Student: How does the starting antibody Fv sit on its target, a PepSY domain-containing protein from Cohaesibacter?

Target: MKLRTNIYALCALVFLMDFFAYQTNSALAADCLSSQETRQAIEAGKAKHLSAIKAAAGKVVRGDVINVKLCQGEAGLVYQLVTLSRQGAVSRLSLDARSGKLLSKGGR

Starting design: VH: QVQLVQSGAEVKKPGASVKVSCKASGYNIDSNSIHWVRQAPGQGLEWMGYILSAFDTRKYNEKFKGKATMTSDTSASTAYMELSSLRSDDTAVYYCARNRWGGGLQLEYWGQGTTVTVSS VL: DIVMTQSPSTLSASVGDRVTITCKASQSISNLLAWYQQKPGKAPKLLISDASTLQSGVPSRFSGSGSGTEFTLTISSLQPDDFATYFCQQYKLLPLTFGQGTKLEIK

Predicted structure:
Amino acid sequence: MKLRTNIYALCALVFLMDFFAYQTNSALAADCLSSQETRQAIEAGKAKHLSAIKAAAGKVVRGDVINVKLCQGEAGLVYQLVTLSRQGAVSRLSLDARSGKLLSKGGR
Amino acid sequence: QVQLVQSGAEVKKPGASVKVSCKASGYNIDSNSIHWVRQAPGQGLEWMGYILSAFDTRKYNEKFKGKATMTSDTSASTAYMELSSLRSDDTAVYYCARNRWGGGLQLEYWGQGTTVTVSS
Amino acid sequence: DIVMTQSPSTLSASVGDRVTITCKASQSISNLLAWYQQKPGKAPKLLISDASTLQSGVPSRFSGSGSGTEFTLTISSLQPDDFATYFCQQYKLLPLTFGQGTKLEIK
């Protein structure tokens, strides 16, 4: 915010190499969205709101969510969540970002 | 590179309040819980609580309920902890720390710490 | 609250020594224990997760073992960089709790 207000114009022109490297990292695997990209995906209807995803996760497993991210999956965006139960059990959930349907549930 | 950078040292009088900031970079601050841990001079580490910004979830150690208030500003990638009604025994270094992705509540990345000194 | 008790509080050792620090939990925490290293004026650094799993970049001379209520951190051949304070931390139940620390000093 206060550093350099012209940073984006410079990034578009001078940091094309850095931008391409950043995009290359994004293309290497199932990349996860930034906070801004997540908001944009929700606004575009490609992902449910976080409140709806928290509710969907709660129907699958009891516990506190300690991690959450929105990532590109093979068939569209996927929410990935990690929950911690009161007994210390860790569950890893993947939910279809558009529908909220459970795609996978793991533990460890 | 994941980094947590905290605000600078504070000197306060008893009864005042202080708000410590923790700016996150290199990841989405919404994705991991941010924990606050204090260390009084010459003492061990004491967990104060965590916030998960994505869901506005806050969990406090009961010892610090009413003393500490954790908030966040995701647009600024910053978590905050406010301490109210400061006493001399609130003098400590206050750390923010981020939990490990997928591994439970071990604290993988730590801020540099913020020294809060409360003296009359 | 789960009380974590470390021993010894202070340990004097020489470079090349094998050292062992213990951590005891007041109730079973399975393997949900982390070890941290802290140097003066610095934040703690995560060394070991899940009682025995080394974090990336941590030298192999560090090892952890134990489950349930008793855990150990071992440094097989002490190096000058290893003189620091070590903390265990349980993460089975909230509130998260730490041991009181073990200061490892040069002899």
């Amino acid at each position: 915010m206060k550093l350099r207000t012209n940073i984006y114009a410079l990034c578009a022109l001078v940091f094309l190499m850095d931008f391409f490297a950043y995009q290359t990292n994004s293309a290497l695997a199932a990349d996860c969205l930034s906070s801004q990209e997540t908001r944009q995906a929700i606004e575009a209807g490609k992902a449910k709101h976080l409140s709806a995803i928290k509710a969907a996760a709660g129907k699958v497993v009891r516990g506190d969510v300690i991690n959450v991210k929105l990532c590109q999956g093979e068939a569209g965006l996927v929410y990935q969540l990690v929950t911690l139960s009161r007994q210390g059990a860790v569950s890893r959930l993947s939910l279809d970002a558009r529908s909220g349907k459970l795609l996978s549930k793991g533990g460890r | 590179q994941v980094q947590l950078v905290q605000s600078g040292a504070e000197v306060k009088k008893p009864g005042a309040s202080v708000k410590v900031s923790c700016k996150a970079s290199g990841y989405n601050i919404d994705s991991n819980s941010i924990h606050w841990v204090r260390q009084a001079p010459g003492q061990g580490l004491e967990w104060m609580g965590y916030i998960l910004s994505a869901f506005d979830t806050r969990k406090y150690n009961e010892k610090f309920k009413g003393k500490a208030t954790m908030t966040s500003d995701t647009s600024a990638s910053t978590a905050y902890m406010e301490l109210s009604s400061l006493r001399s025994d609130d003098t400590a270094v206050y750390y923010c720390a981020r939990n490990r992705w997928g591994g439970g509540l071990q604290l993988e990345y730590w801020g540099q710490g913020t020294t809060v000194t409360v003296s009359s | 609250d789960i009380v974590m008790t470390q021993s010894p509080s202070t340990l004097s050792a020489s470079v090349g020594d094998r050292v062992t620090i213990t951590c005891k939990a007041s109730q079973s925490i399975s393997n949900l224990l982390a070890w941290y290293q802290q140097k003066p004026g610095k934040a703690p650094k995560l060394l070991i997760s899940d009682a025995s799993t080394l974090q990336s970049g941590v030298p192999s001379r560090f090892s952890g073992s134990g489950s349930g209520t008793e855990f150990t951190l071992t440094i097989s051949s002490l190096q000058p960089d290893d003189f620091a304070t070590y903390f265990c931390q349980q993460y089975k139940l909230l509130p998260l709790t730490f041991g009181q620390g073990t200061k490892l000093e040069i002899k």

Tutor: The structures and binding outcomes here are all predictions, with no measurements behind them. HC and LC mark the antibody's heavy and light chains, unprefixed residues are the target's, and numbering is sequential along each chain.

HC Ser31 and HC Ser33 form backbone hydrogen bonds with a target strand at Val68 and Ile66. HC Phe55 lies between that strand and a helix, HC Trp101 covers neighbouring strand residues, and HC Lys59 forms a salt bridge with Asp64. LC Leu93 touches Gln87.

Student: HC Ala54, in CDR-H2, grazes Leu50 and Val68. I need a binder at least as good as the start. Does HC Ala54Met clear that bar?

Tutor: Yes, it is predicted to surpass it. Methionine packs against both residues, its longer side chain probably filling hydrophobic space that alanine leaves open. This becomes the working design.

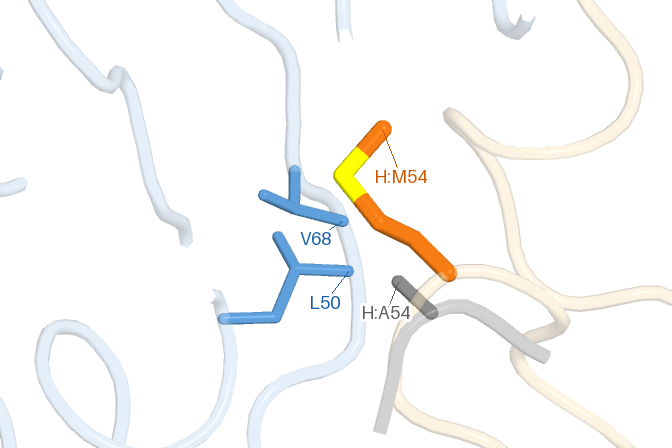
HC Ala54Met beside Leu50 and Val68, with the old side chain gray, the new one orange and target residues blue. Throughout, dashed lines are the polar contacts of just the one model drawn; the text goes by what most predictions agree on, which may be fewer bonds.

Student: HC Phe55 contacts Leu50, Ile53, Lys54, Val65, Val68 and Leu81. Is the effect of HC Phe55Val on affinity positive, negative or null?

Tutor: Negative, as computed. Valine makes a backbone hydrogen bond to Lys54 but packs only against Val65 and Val68. It seems too short to span the patch.

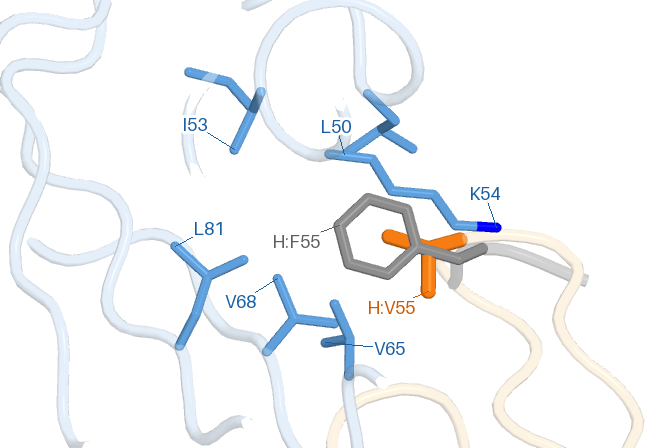
HC Phe55Val among Leu50, Ile53, Lys54, Val65, Val68 and Leu81.

Student: HC Asn28, in CDR-H1, touches Ser34 and hydrogen-bonds to Ser35 and the Leu33 backbone. Does the antibody bind better with HC Asn28Val?

Tutor: No, predicted binding is worse. Valine rests against both serines, but its side chain cannot hydrogen-bond, which likely matters at this polar spot.

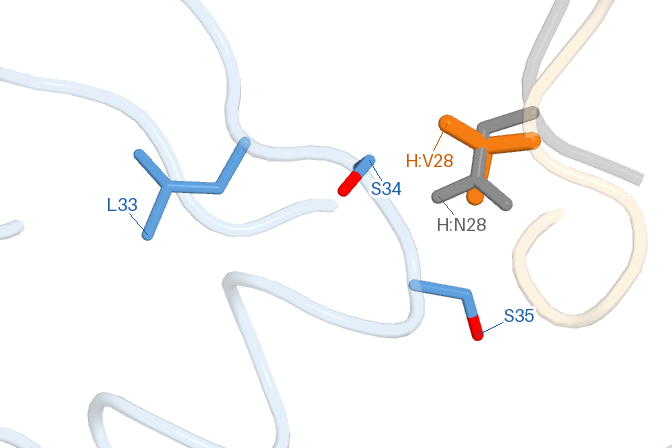
HC Asn28Val with Leu33, Ser34 and Ser35.

Student: HC Tyr50 only brushes Asp64, Val65 and Ile66. True or false: HC Tyr50Val binds less tightly than the working design.

Tutor: True, far less tightly in the prediction. Valine has no stable target contact, and HC Leu52 and HC Phe55 each lose some packing. The ring may support these neighbours, since its own contacts hardly explain the drop.

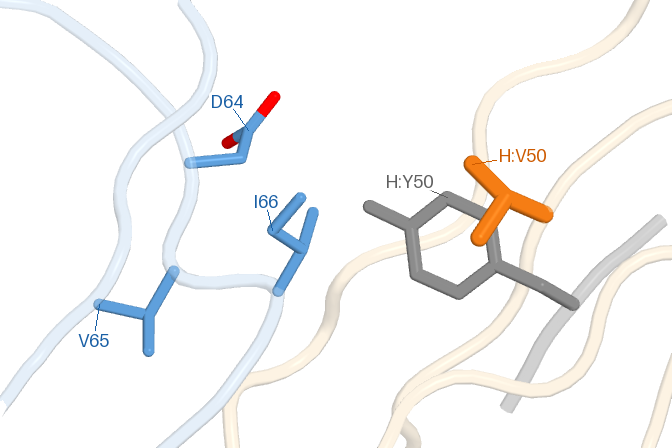
HC Tyr50Val near Asp64, Val65 and Ile66.

Student: HC Ser31 pairs backbones with Val68. Is HC Ser31Leu an upgrade or a downgrade?

Tutor: A large predicted downgrade. Leucine keeps the pairing and adds packing against Ser35 and Val68, but HC Asn28 loses its bond to Leu33, and HC Leu52 loses Val68. Hydrophobic bulk near Ser35 may unsettle the surrounding fit.

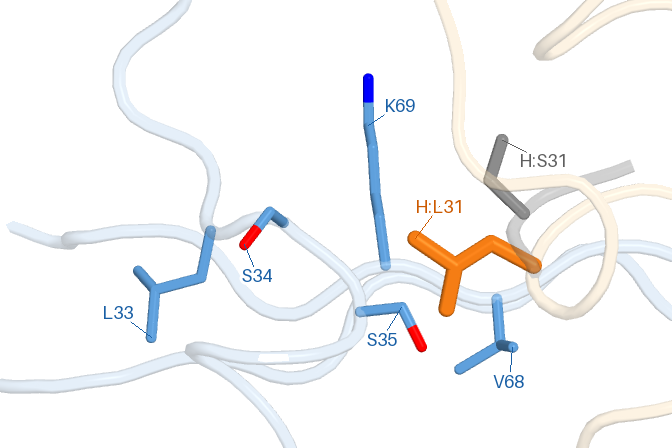
HC Ser31Leu with Leu33, Ser34, Ser35, Val68 and Lys69.

Student: HC Ser33 pairs backbones with Ile66. Is HC Ser33Ala at least as good as the working design?

Tutor: No, it is expected to fall short. The pairing survives, but CDR-H3 hydrogen bonds rearrange, with HC Gly102 losing Asn67 and HC Gly103 losing Arg108. The hydroxyl may help organise that loop indirectly.

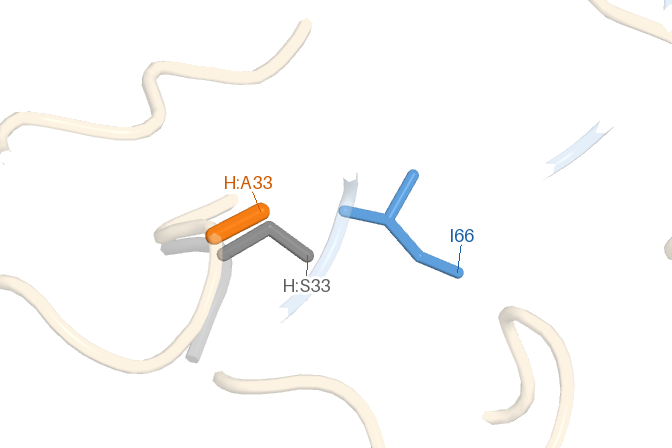
HC Ser33Ala beside Ile66.

Student: Back at HC Ser31 and its backbone bond to Val68, is the effect of HC Ser31Met positive, negative or null?

Tutor: Strongly negative, as modelled. Methionine keeps the bond and touches Ser35, Val68 and Lys69, while hydrogen bonds from HC Asn28, HC Gly102 and HC Gly103 disappear. As with leucine, extra packing seems to cost polar contacts elsewhere.

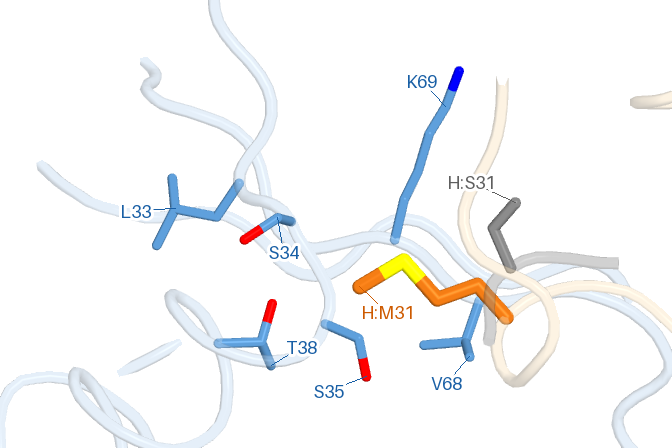
HC Ser31Met with target residues including Ser35, Val68 and Lys69.

Student: Does the antibody bind better with HC Ser33Trp, where serine's backbone meets Ile66?

Tutor: No, it is predicted to bind far worse. No reliable pose emerges, so its contacts are unknown. A large ring plausibly cannot fit where the backbones come so close.

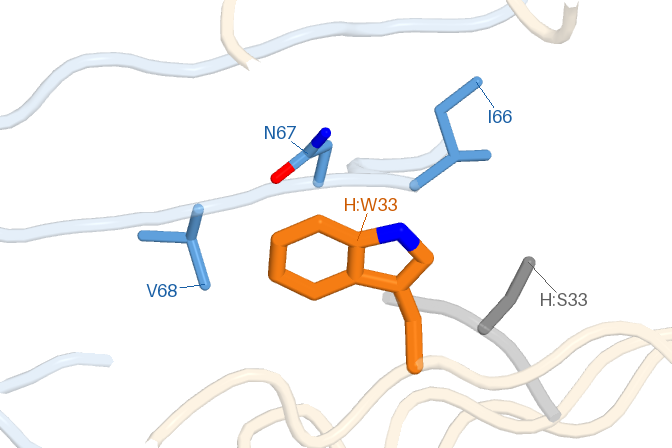
HC Ser33Trp with Ile66, Asn67 and Val68.

Student: HC Leu52 lies against Val65, Ile66 and Val68. True or false: HC Leu52Ile binds less tightly than the working design.

Tutor: True, computed binding is much weaker. Isoleucine retains only Ile66. It is as large as leucine but branches closer to the backbone, which probably spoils the fit.

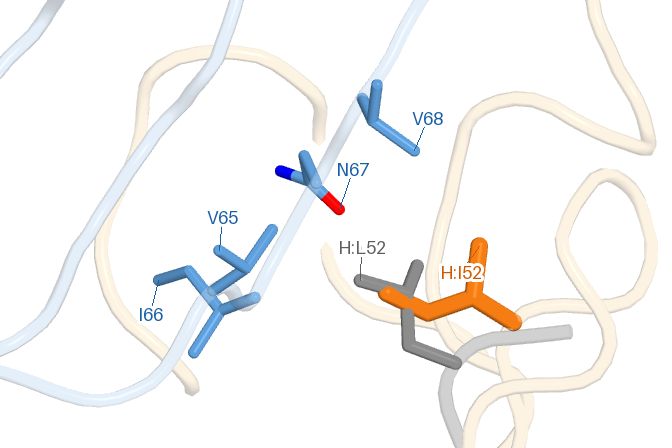
HC Leu52Ile alongside Val65, Ile66, Asn67 and Val68.

Student: Is HC Ser33Thr, again at the backbone partner of Ile66, an upgrade or a downgrade?

Tutor: A large predicted upgrade. Threonine preserves the pairing and also packs against Ile66, while HC Ser31 regains a backbone bond to Asn67 that the starting design has. Threonine apparently offers the hydroxyl that alanine lacks, plus a useful methyl, without tryptophan's bulk. It joins HC Met54 in the working design.

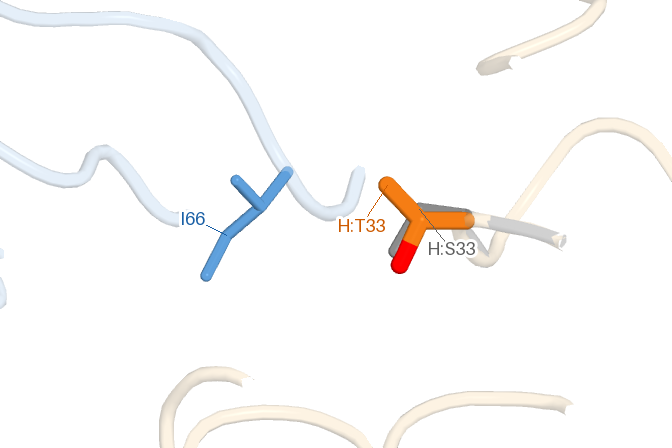
HC Ser33Thr beside Ile66.

Student: HC Trp101, in CDR-H3, covers Asn67, Val68, Lys69, Gln80 and Val82. Does HC Trp101Glu at least match the new working design?

Tutor: No, it falls far short in the prediction. Glutamate forms a salt bridge with Lys69 but gives up all that packing. One charge pair probably cannot replace a broad aromatic surface.

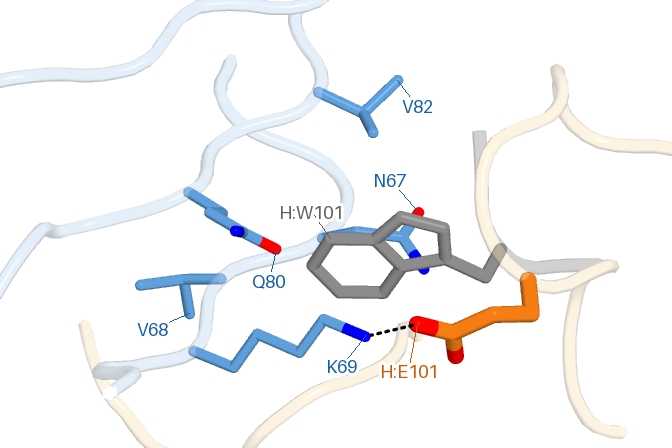
HC Trp101Glu with Asn67, Val68, Lys69, Gln80 and Val82.

Student: LC Lys92, in CDR-L3, touches Gln87. Is the effect of LC Lys92Arg positive, negative or null?

Tutor: Essentially null, as computed. Arginine keeps the contact and adds a hydrogen bond to the Gln87 backbone, perhaps merely replacing one with water. The working design keeps lysine.

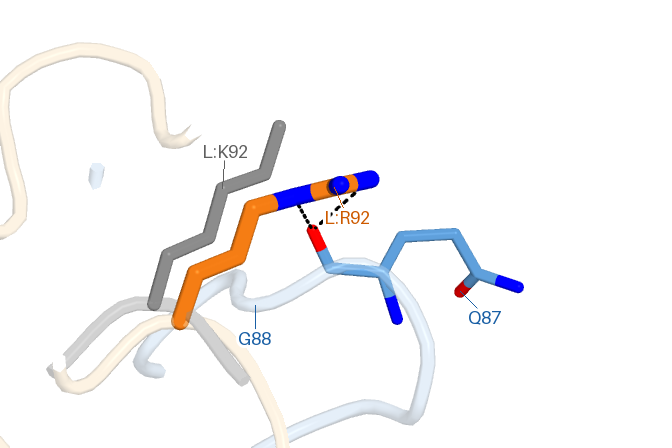
LC Lys92Arg near Gln87 and Gly88.

Student: HC Ser31 now bonds through its backbone to Asn67 and Val68. Does the antibody bind better with HC Ser31Gln?

Tutor: No, predicted binding is about the same, so serine stays. Glutamine keeps both bonds and packs against Val68 and Lys69. Unlike leucine and methionine, it is polar and does not press on Ser35, which may explain the tolerance, though HC Thr33 is now present too.

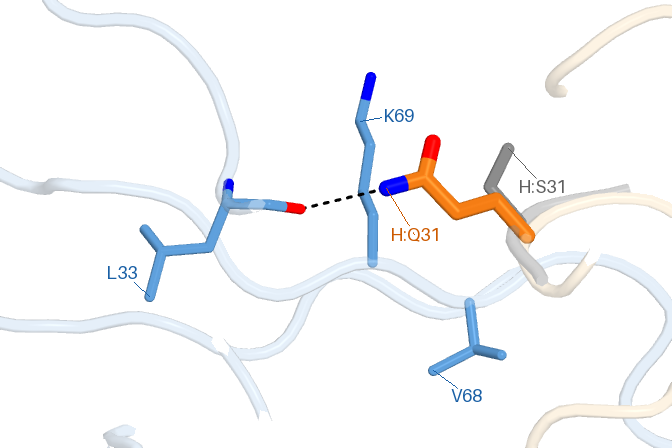
HC Ser31Gln with Leu33, Val68 and Lys69.

Student: HC Leu52 still contacts Val65, Ile66 and Val68. True or false: with HC Thr33 in place, HC Leu52Ile binds less tightly than the working design.

Tutor: True, and again the modelled loss is large. Isoleucine touches Ile66 and Asn67 but misses both valines, reinforcing the inference that shape matters here.

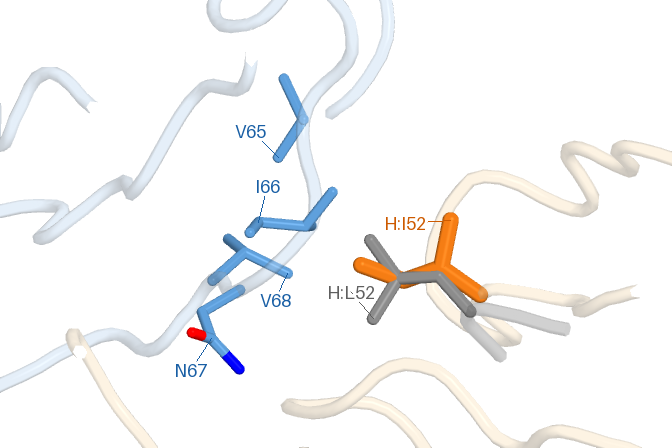
HC Leu52Ile with Val65, Ile66, Asn67 and Val68.

Student: The HC Gly102 backbone hydrogen-bonds to Asn67 and Arg92. Is HC Gly102Tyr an upgrade or a downgrade?

Tutor: A predicted downgrade. Tyrosine lies against Val82 and Arg92, but both bonds vanish. Glycine's flexibility probably lets the loop aim its backbone at those partners.

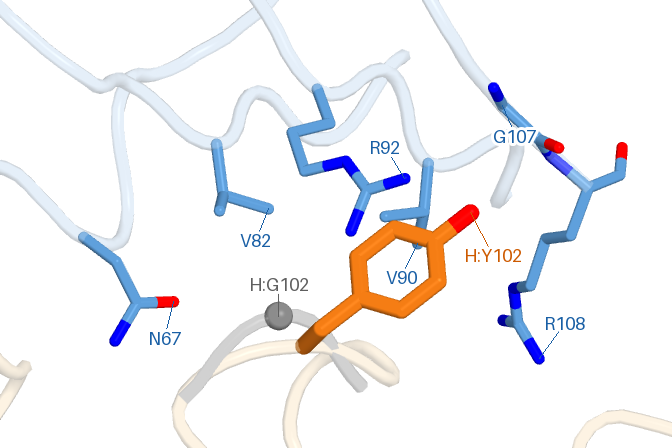
HC Gly102Tyr with target residues including Asn67, Val82 and Arg92.

Student: Which design comes out best overall?

Tutor: The one carrying the substitutions HC Ala54Met and HC Ser33Thr, predicted to bind far better than the start, with a confidently modelled interface.

Final design: VH: QVQLVQSGAEVKKPGASVKVSCKASGYNIDSNTIHWVRQAPGQGLEWMGYILSMFDTRKYNEKFKGKATMTSDTSASTAYMELSSLRSDDTAVYYCARNRWGGGLQLEYWGQGTTVTVSS VL: DIVMTQSPSTLSASVGDRVTITCKASQSISNLLAWYQQKPGKAPKLLISDASTLQSGVPSRFSGSGSGTEFTLTISSLQPDDFATYFCQQYKLLPLTFGQGTKLEIK

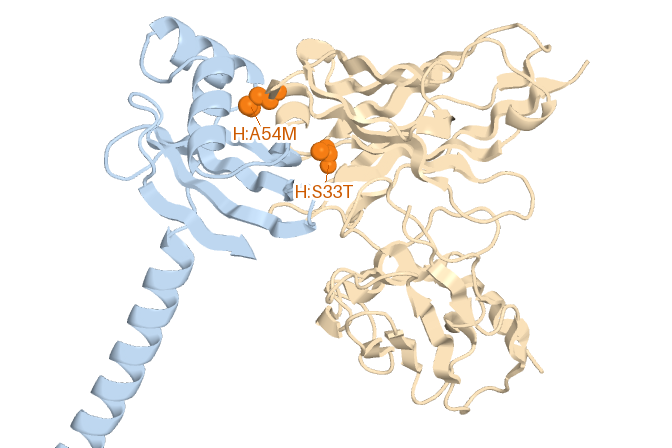
The final complex, with the target pale blue, the antibody pale orange, and the HC Ser33Thr and HC Ala54Met side chains as orange spheres.

Student: So what does this target want from a binder?

Tutor: The predictions favor backbone pairing with Ile66 and Val68, surrounded by closely fitted packing. That means a small hydroxyl-and-methyl side chain at HC Thr33, leucine's branching at HC Leu52, hydrophobic reach at HC Met54, and aromatic rings at HC Phe55 and HC Trp101, with HC Tyr50 as likely support. They also favor polar HC Asn28, flexible HC Gly102, and serine or glutamine at HC position 31, while LC position 92 accepts lysine or arginine.

They argue against shrinking those rings, putting hydrophobic bulk at HC positions 31 or 33, and trading existing hydrogen bonds for extra packing.